# Mutating a nanobody against a RidA family protein

The nanobody covered a patch of its target, a RidA family protein, built from loops and neighbouring helical residues. The surface offered a leucine and tyrosines for packing, acidic side chains for charge pairing, and exposed backbone for hydrogen bonds. All structures and binding effects described here were computed, not measured.

Target sequence: MSAHERLRKFETNQWYRGQQALNSQLCMVVKAGDWLAIRGQTGHDLEGEFHGLGDPAEQTEQAIRNLRTLMEEGSARFEDICKVKVWVTDRAYIEAVQRVLAEHLRGIHVVMNTVVINGLARAYMDMEIDVYTVIQRDA

Starting nanobody: QVQLVESGGGLVQAEGSLRLSCLVSGDVGRKYAPGWYRQAPGKQREFVARIGSSGRLLYADSVRGRFTISKDNSKKTLYLQMGSLQPEDTAVYYCRLVTEDSYWGQGTQVTVSS

Here is the predicted structure of the unmutated complex.
């Protein structure tokens, strides 16, 4: 195996339009063999525009749209998701986020946890989801 | 300069009602999500109610069915109608506009006596 494949590289000053002093070098996906390490997804679309201000359900829909694209680019099916970590910034957002996830994950039976935290990277973000994905290959 | 000014707080007996107002002044842009938060003594600030940018309403479980959030765009005013108030609702109530910059008011005290 050669080096890991890195998809959708970016620098944070460009992504956040110069609003970060550190200018970290990141990417959306690292493909390490059959494992996809996917950046946590929020209401920001893959061009960086935020959707669903004040609406954790709409942010979750956007996050899932992102995941479907990123997983396709990484040659994974959506059903290859093993675990979902859910972060919300208030307990009141849990039901809205979980209902959207339940509709999209129906039939897959993922492992999931949900955690209430004090905040995410931006004050307007209500939720973030991380997925752990291992590509299932037909032999 | 964006400013948020809350009013309508005060002392009320249990089972009473209050209506909070938040006057929004300045240029807030086209997309924002107005809402209400509260902070009781010794507790963290907590979410109360919000109107999402698509118009969807969201309430904390502790206030669902008792509080109603609304807005009047012509008056640039956000409202919180609070009914069936209990001593546990005692807090400073804050108006908030969620944009990229997020704006907060100075707060208005609500005290519910038993």
């Amino acid at each position: 195996m050669s080096a890991h494949e890195r998809l959708r590289k970016f620098e944070t000053n460009q992504w956040y339009r110069g609003q970060q002093a550190l200018n970290s070098q990141l990417c959306m996906v690292v493909k390490a063999g059959d494992w996809l390490a996917i950046r946590g997804q929020t209401g920001h679309d893959l061009e960086g525009e935020f959707h669903g201000l004040g609406d954790p359900a709409e942010q979750t829909e956007q996050a899932i749209r992102n995941l479907r694209t990123l997983m396709e680019e990484g040659s994974a099916r959506f059903e290859d998701i093993c675990k979902v970590k859910v972060w919300v910034t208030d307990r009141a957002y849990i039901e809205a986020v979980q209902r959207v996830l339940a509709e999209h994950l129906r039939g897959i039976h993922v492992v999931m946890n949900t955690v209430v935290i004090n905040g995410l990277a931006r004050a307007y973000m209500d939720m973030e989801i991380d997925v752990y994905t291992v590509i299932q290959r037909d032999a | 300069q964006v400013q948020l000014v809350e009013s309508g707080g005060g002392l009320v007996q249990a089972e009473g009602s209050l209506r909070l107002s938040c006057l929004v002044s300045g240029d807030v842009g086209r997309k924002y999500a107005p809402g209400w938060y509260r902070q009781a003594p010794g507790k963290q600030r907590e979410f109360v109610a919000r109107i999402g940018s698509s118009g969807r309403l969201l309430y904390a479980d502790s206030v669902r069915g008792r509080f109603t959030i609304s807005k009047d765009n012509s008056k640039k005013t956000l409202y919180l109608q609070m009914g069936s108030l209990q001593p546990e609702d005692t807090a400073v109530y804050y108006c908030r506009l969620v944009t990229e910059d997020s704006y907060w008011g100075q707060g208005t005290q609500v005290t519910v006596s038993s």

In the starting model, the binder's CDR2 lay along target L53 to P56, while A33 of CDR1 also met target L53. Framework residue F47 rested against target D90, A92 and Y93, and CDR3 reached target A123 and Y124. Each candidate was made from, and compared with, the best design up to that point, called the parent.

## R50I and V98F

The prediction flagged R50I with V98F as a possible large loss of affinity. Binder R50 had formed a salt bridge with target D126 and hydrogen bonds to target Y93 and the G54 backbone, while binder V98 lay against target Y124. The candidate could not be placed reliably. Isoleucine cannot supply arginine's polar bonds, but the bulkier phenylalanine may also have contributed. Both mutations were dropped.

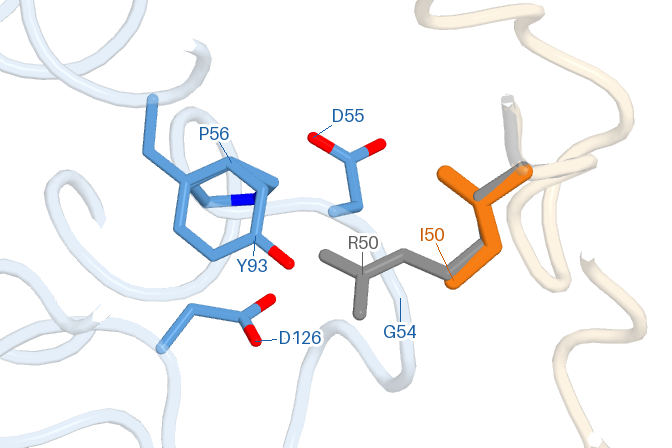
R50I laid onto the parent's pose, with the old side chain gray, the new one orange, and target G54, D55, P56, Y93 and D126 blue. The close-ups each come from a single predicted structure, whose polar contacts are dashed; the discussion ignores those that don't recur across predictions.

## T99S and S102E

Compared with the parent, the T99S and S102E candidate was predicted to bind tighter. Binder S102 had only grazed target A123, whereas the longer glutamate packed against it. Binder position 99 stayed peripheral, brushing target L53 as well as Y124, and framework Y37 gained a hydrogen bond to target Y93. The added contacts plausibly helped, though neither mutation could be credited alone. This candidate became the parent.

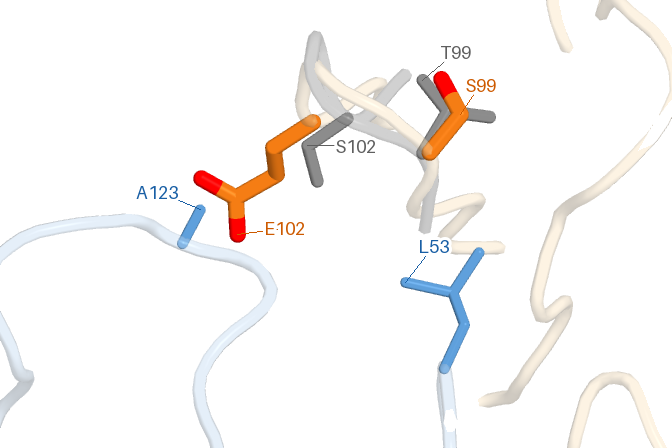
T99S and S102E with target L53 and A123.

## R56K

The R56K candidate, set against the parent, was an about equivalent binder in the prediction. The arginine had packed against target D55 and formed a salt bridge with it, while the lysine hardly reached it. That suggested the bridge was dispensable here. The parent was kept.

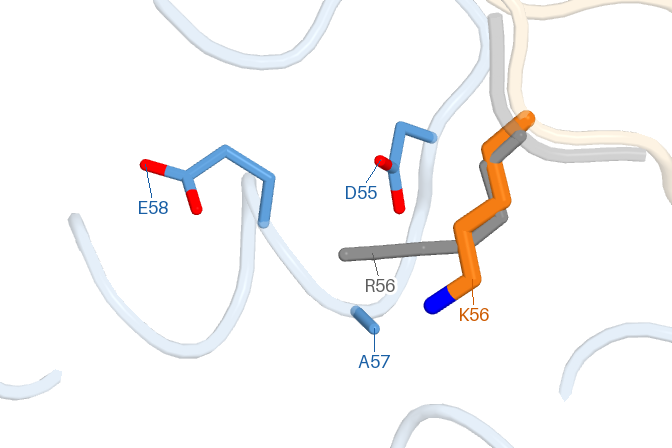
R56K with target D55, A57 and E58.

## G52Y and S99Y

With G52Y and S99Y, computed binding deteriorated sharply. Binder G52 had sat in light contact with target L53, G54 and D55, and binder S99 with target L53 and Y124. No trustworthy pose emerged for the candidate. An aromatic ring may have been too large at either site, and the pair was discarded.

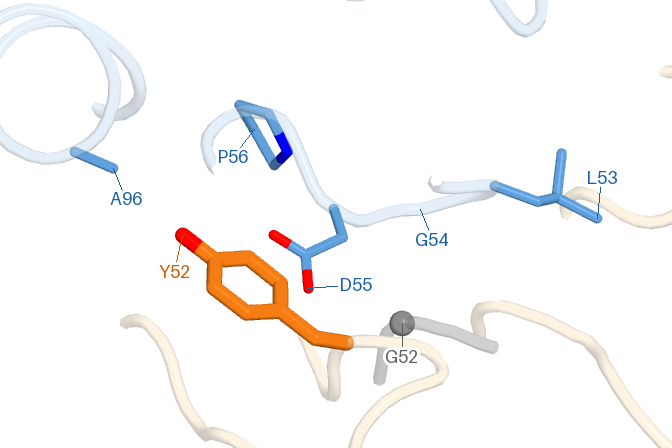
G52Y with target L53, G54, D55, P56 and A96.

## G52L

In models of the complex, the G52L candidate bound far less favorably than the parent. Leucine pressed against target G54 and D55, which glycine had only skimmed, but binder R56 lost its packing on D55. The likely reading was crowding between CDR2 and the target loop: a new contact need not be a favorable one. The parent kept its glycine.

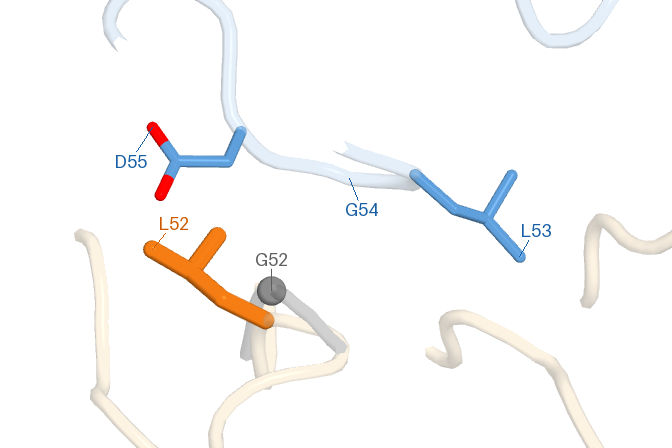
G52L with target L53, G54 and D55.

## Y32F and R56N

Y32F with R56N was flagged as probably neutral for predicted affinity. Binder position 32 brushed target L53 with or without its hydroxyl. At binder position 56, asparagine replaced the packing and salt bridge to target D55 with a hydrogen bond, so a neutral polar partner appeared adequate. Neither mutation was carried forward.

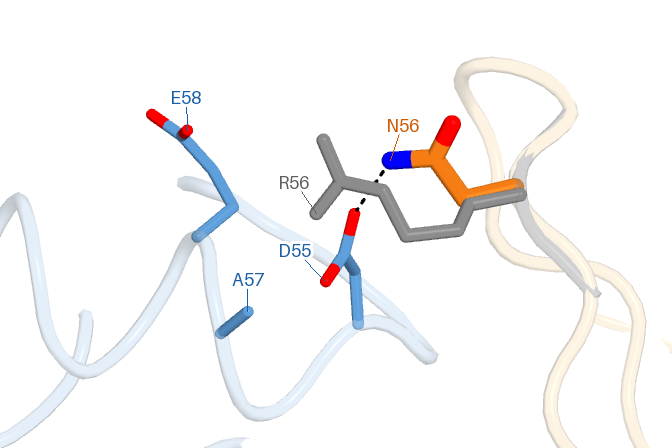
R56N with target D55, A57 and E58.

## R50L

Compared with the parent, the R50L candidate was predicted to bind more weakly. Leucine still packed against target G54, but gave up the packing and hydrogen bond to target Y93 and the salt bridge to target D126. This single mutation suggested that the site favored arginine's reach and charged tip over hydrocarbon alone. R50 was retained.

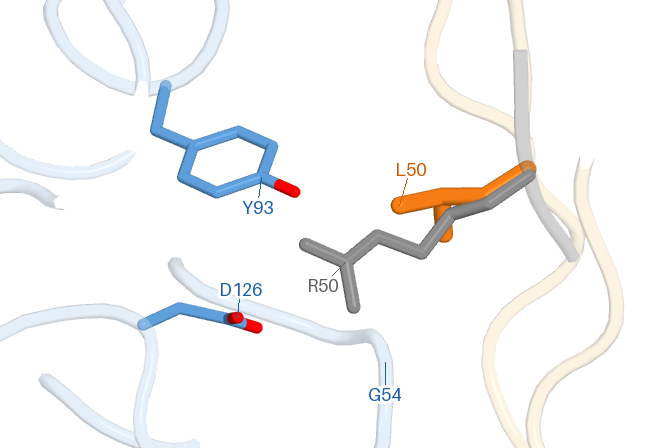
R50L with target G54, Y93 and D126.

## S99V

The S99V candidate, set against the parent, was modelled as a much weaker binder. Serine had made only glancing contact with target L53 and Y124, and the candidate had no dependable pose. The contacts did not explain the loss, especially since the starting design had carried the similarly shaped threonine. Serine stayed.

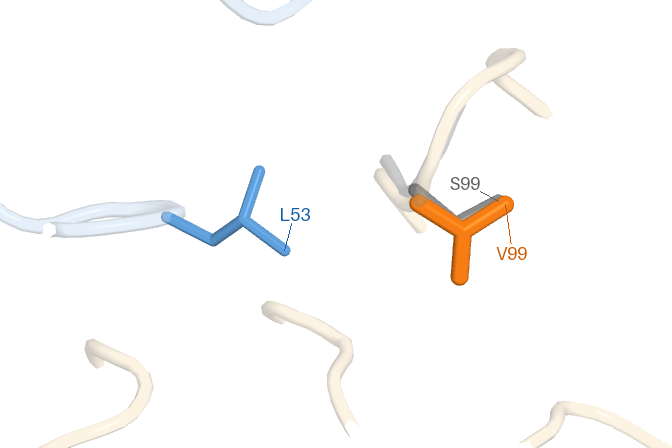
S99V with target L53.

## Y59W

With Y59W, predicted binding held about steady. The tyrosine had just reached target A92, and the tryptophan made no consistent target contact. This position seemed too peripheral for a larger ring to matter, and the parent was unchanged.

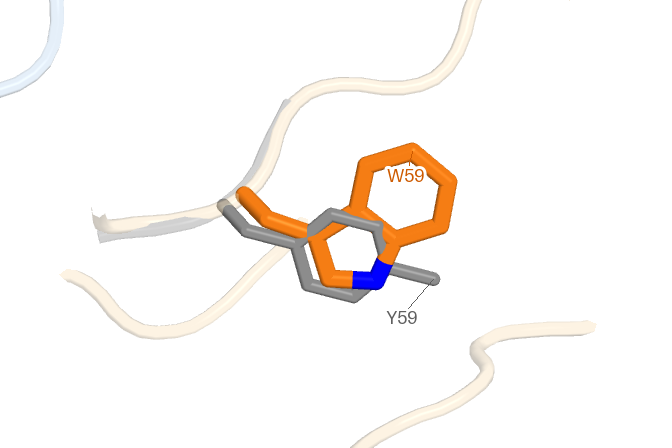
Y59W, with no target residue close enough to be drawn.

## Y32I and S53N

In the modelled complex, the Y32I and S53N candidate bound about as favorably as the parent. Binder position 32 remained on the fringe of target L53. Asparagine at binder position 53 preserved the packing and the backbone-to-backbone hydrogen bond with target L53, but lost serine's side-chain bond to that backbone. The main-chain pairing may therefore have mattered more than the hydroxyl. The parent was retained.

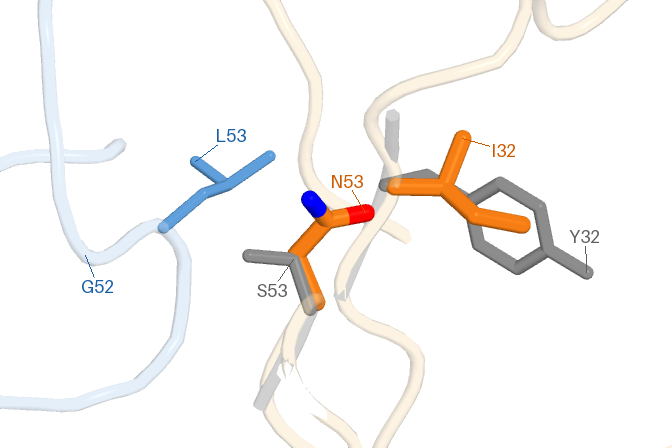
S53N and Y32I with target G52 and L53.

## S53P

The prediction flagged S53P as a possible severe loss of affinity. Binder S53 had held target L53 through both its backbone and its side chain, and the proline candidate could not be positioned with confidence. Proline lacks an amide hydrogen and restricts the main chain, so it could have broken the backbone pairing or reshaped CDR2. It was not adopted.

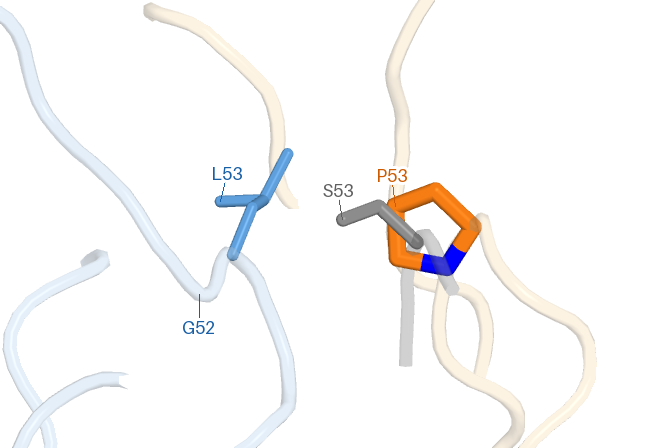
S53P with target G52 and L53.

## G52A

Compared with the parent, the G52A candidate was expected to bind tighter. The added methyl turned glycine's faint contact into packing on target G54 and D55, although binder R50 lost its packing on target Y93. Leucine had reached the same residues and fared far worse, which suggested a space with room for a methyl and little more. This candidate became the parent.

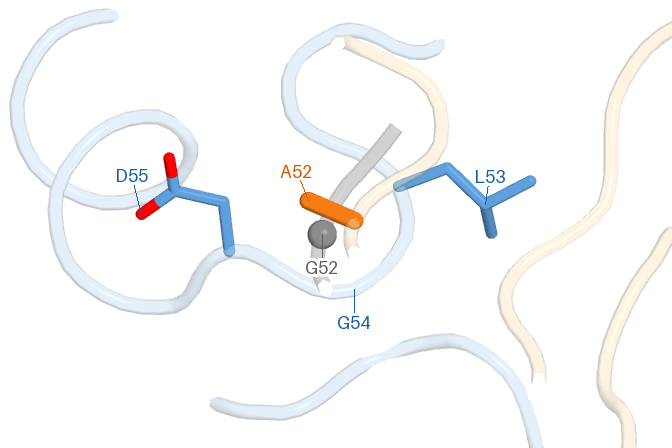
G52A with target L53, G54 and D55.

## S53E and E102W

The S53E and E102W candidate, set against the new parent, was a far weaker binder by prediction. Binder S53 had bonded to the backbone of target L53, and binder E102 had rested on target A123. No reliable pose showed what replaced these contacts. A carboxylate might have been a poor neighbour for that loop, or tryptophan too bulky, but the effects could not be separated. Both were dropped.

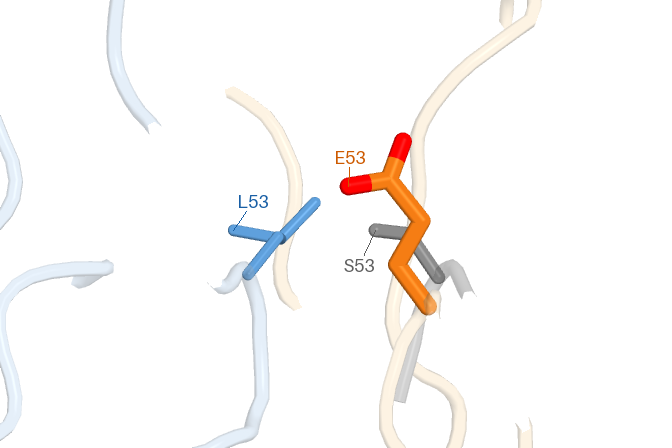
S53E with target L53.

## P34I and R56K

With P34I and R56K, computed binding improved over the parent. Lysine kept the salt bridge to target D55 and added packing that arginine lacked in this parent. Binder position 34 had no persistent target contact before or after. Because R56K alone had been neutral in an earlier parent, an indirect effect of replacing proline was possible, as was a changed setting for lysine after G52A. Both mutations were carried forward.

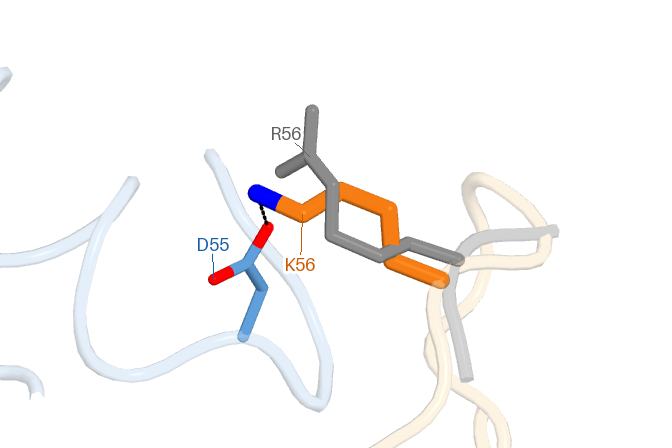
R56K with target D55.

## A33Q and V98L

In models of the complex, the A33Q and V98L candidate bound much less favorably than the parent. Glutamine packed on target G54 as well as L53, and leucine on target A123 as well as Y124. However, binder R96 lost its hydrogen bond to the A123 backbone, and binder E102 lost its packing there. The larger side chains may have displaced more useful contacts, and the parent stood.

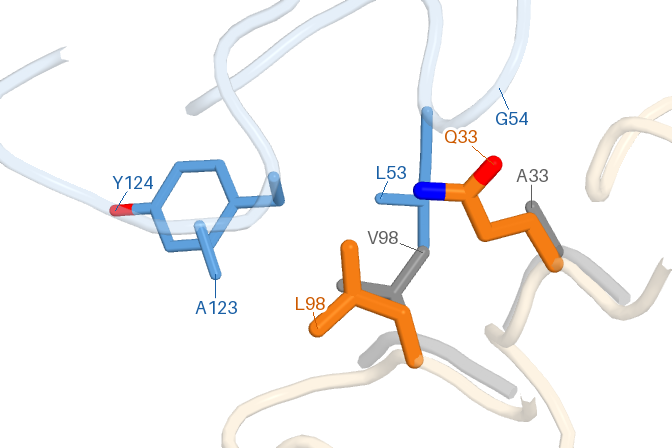
V98L and A33Q with target L53, G54, A123 and Y124.

## A52H and S53L

A52H with S53L was flagged for a large predicted loss of affinity. Histidine packed against target D55 and hydrogen-bonded to it, but gave up alanine's packing on target G54. Leucine kept none of serine's hold on target L53.

The pose also shifted. Binder Y37 traded its hydrogen bond to target Y93 for packing on A92 and Y93, binder Q44 met target R91, and binder F47 let go of target D90. Extra bulk in CDR2 had probably pushed the nanobody out of register. Neither mutation was kept.

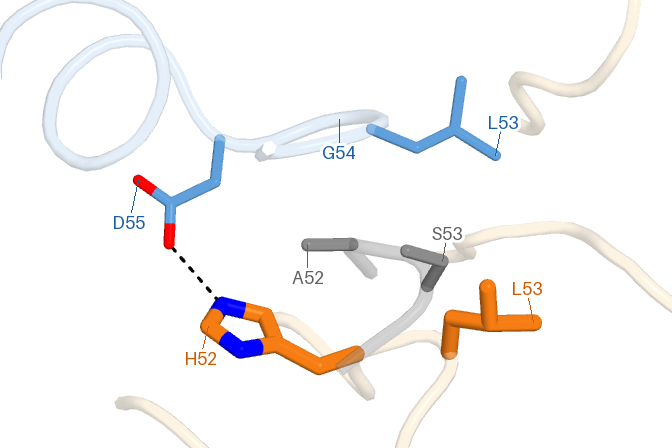
A52H and S53L with target L53, G54 and D55.

## The resulting design

The best design carried P34I, G52A, R56K, T99S and S102E. It was predicted to bind far better than the starting nanobody, with moderate confidence in the modelled interface.

Final sequence: QVQLVESGGGLVQAEGSLRLSCLVSGDVGRKYAIGWYRQAPGKQREFVARIASSGKLLYADSVRGRFTISKDNSKKTLYLQMGSLQPEDTAVYYCRLVSEDEYWGQGTQVTVSS

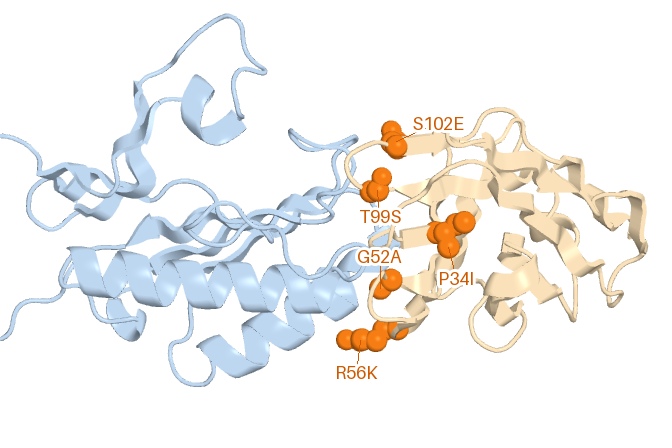
The whole final complex, with the target pale blue, the binder pale orange, and side chains that differ from the start as orange spheres.

## What this target wanted from a binder

The predictions favored a close fit between CDR2 and the target's L53 to D55 loop. That meant arginine at binder position 50 to reach target Y93 and D126, alanine at 52, and a residue at 53 that preserved backbone pairing, such as serine or asparagine. Binder position 56 accepted several polar partners for target D55, with lysine in the best design alongside isoleucine at 34.

Around this core, the favored design kept compact binder residues A33 and V98 against target L53 and Y124 respectively, binder R96 and E102 against target A123, and serine at binder position 99. Binder Y37, F47 and L58 surrounded target Y93, binder K31 engaged target F50 and L53, and binder D61 sat near the like-charged target E95, though none of these was mutated.

The predictions disfavored bulk at binder position 52, proline at 53, an aliphatic replacement at 50, valine at 99, and enlarging 33 and 98 together. Overall, they favored modest additions of packing that left the existing hydrogen bonds in place.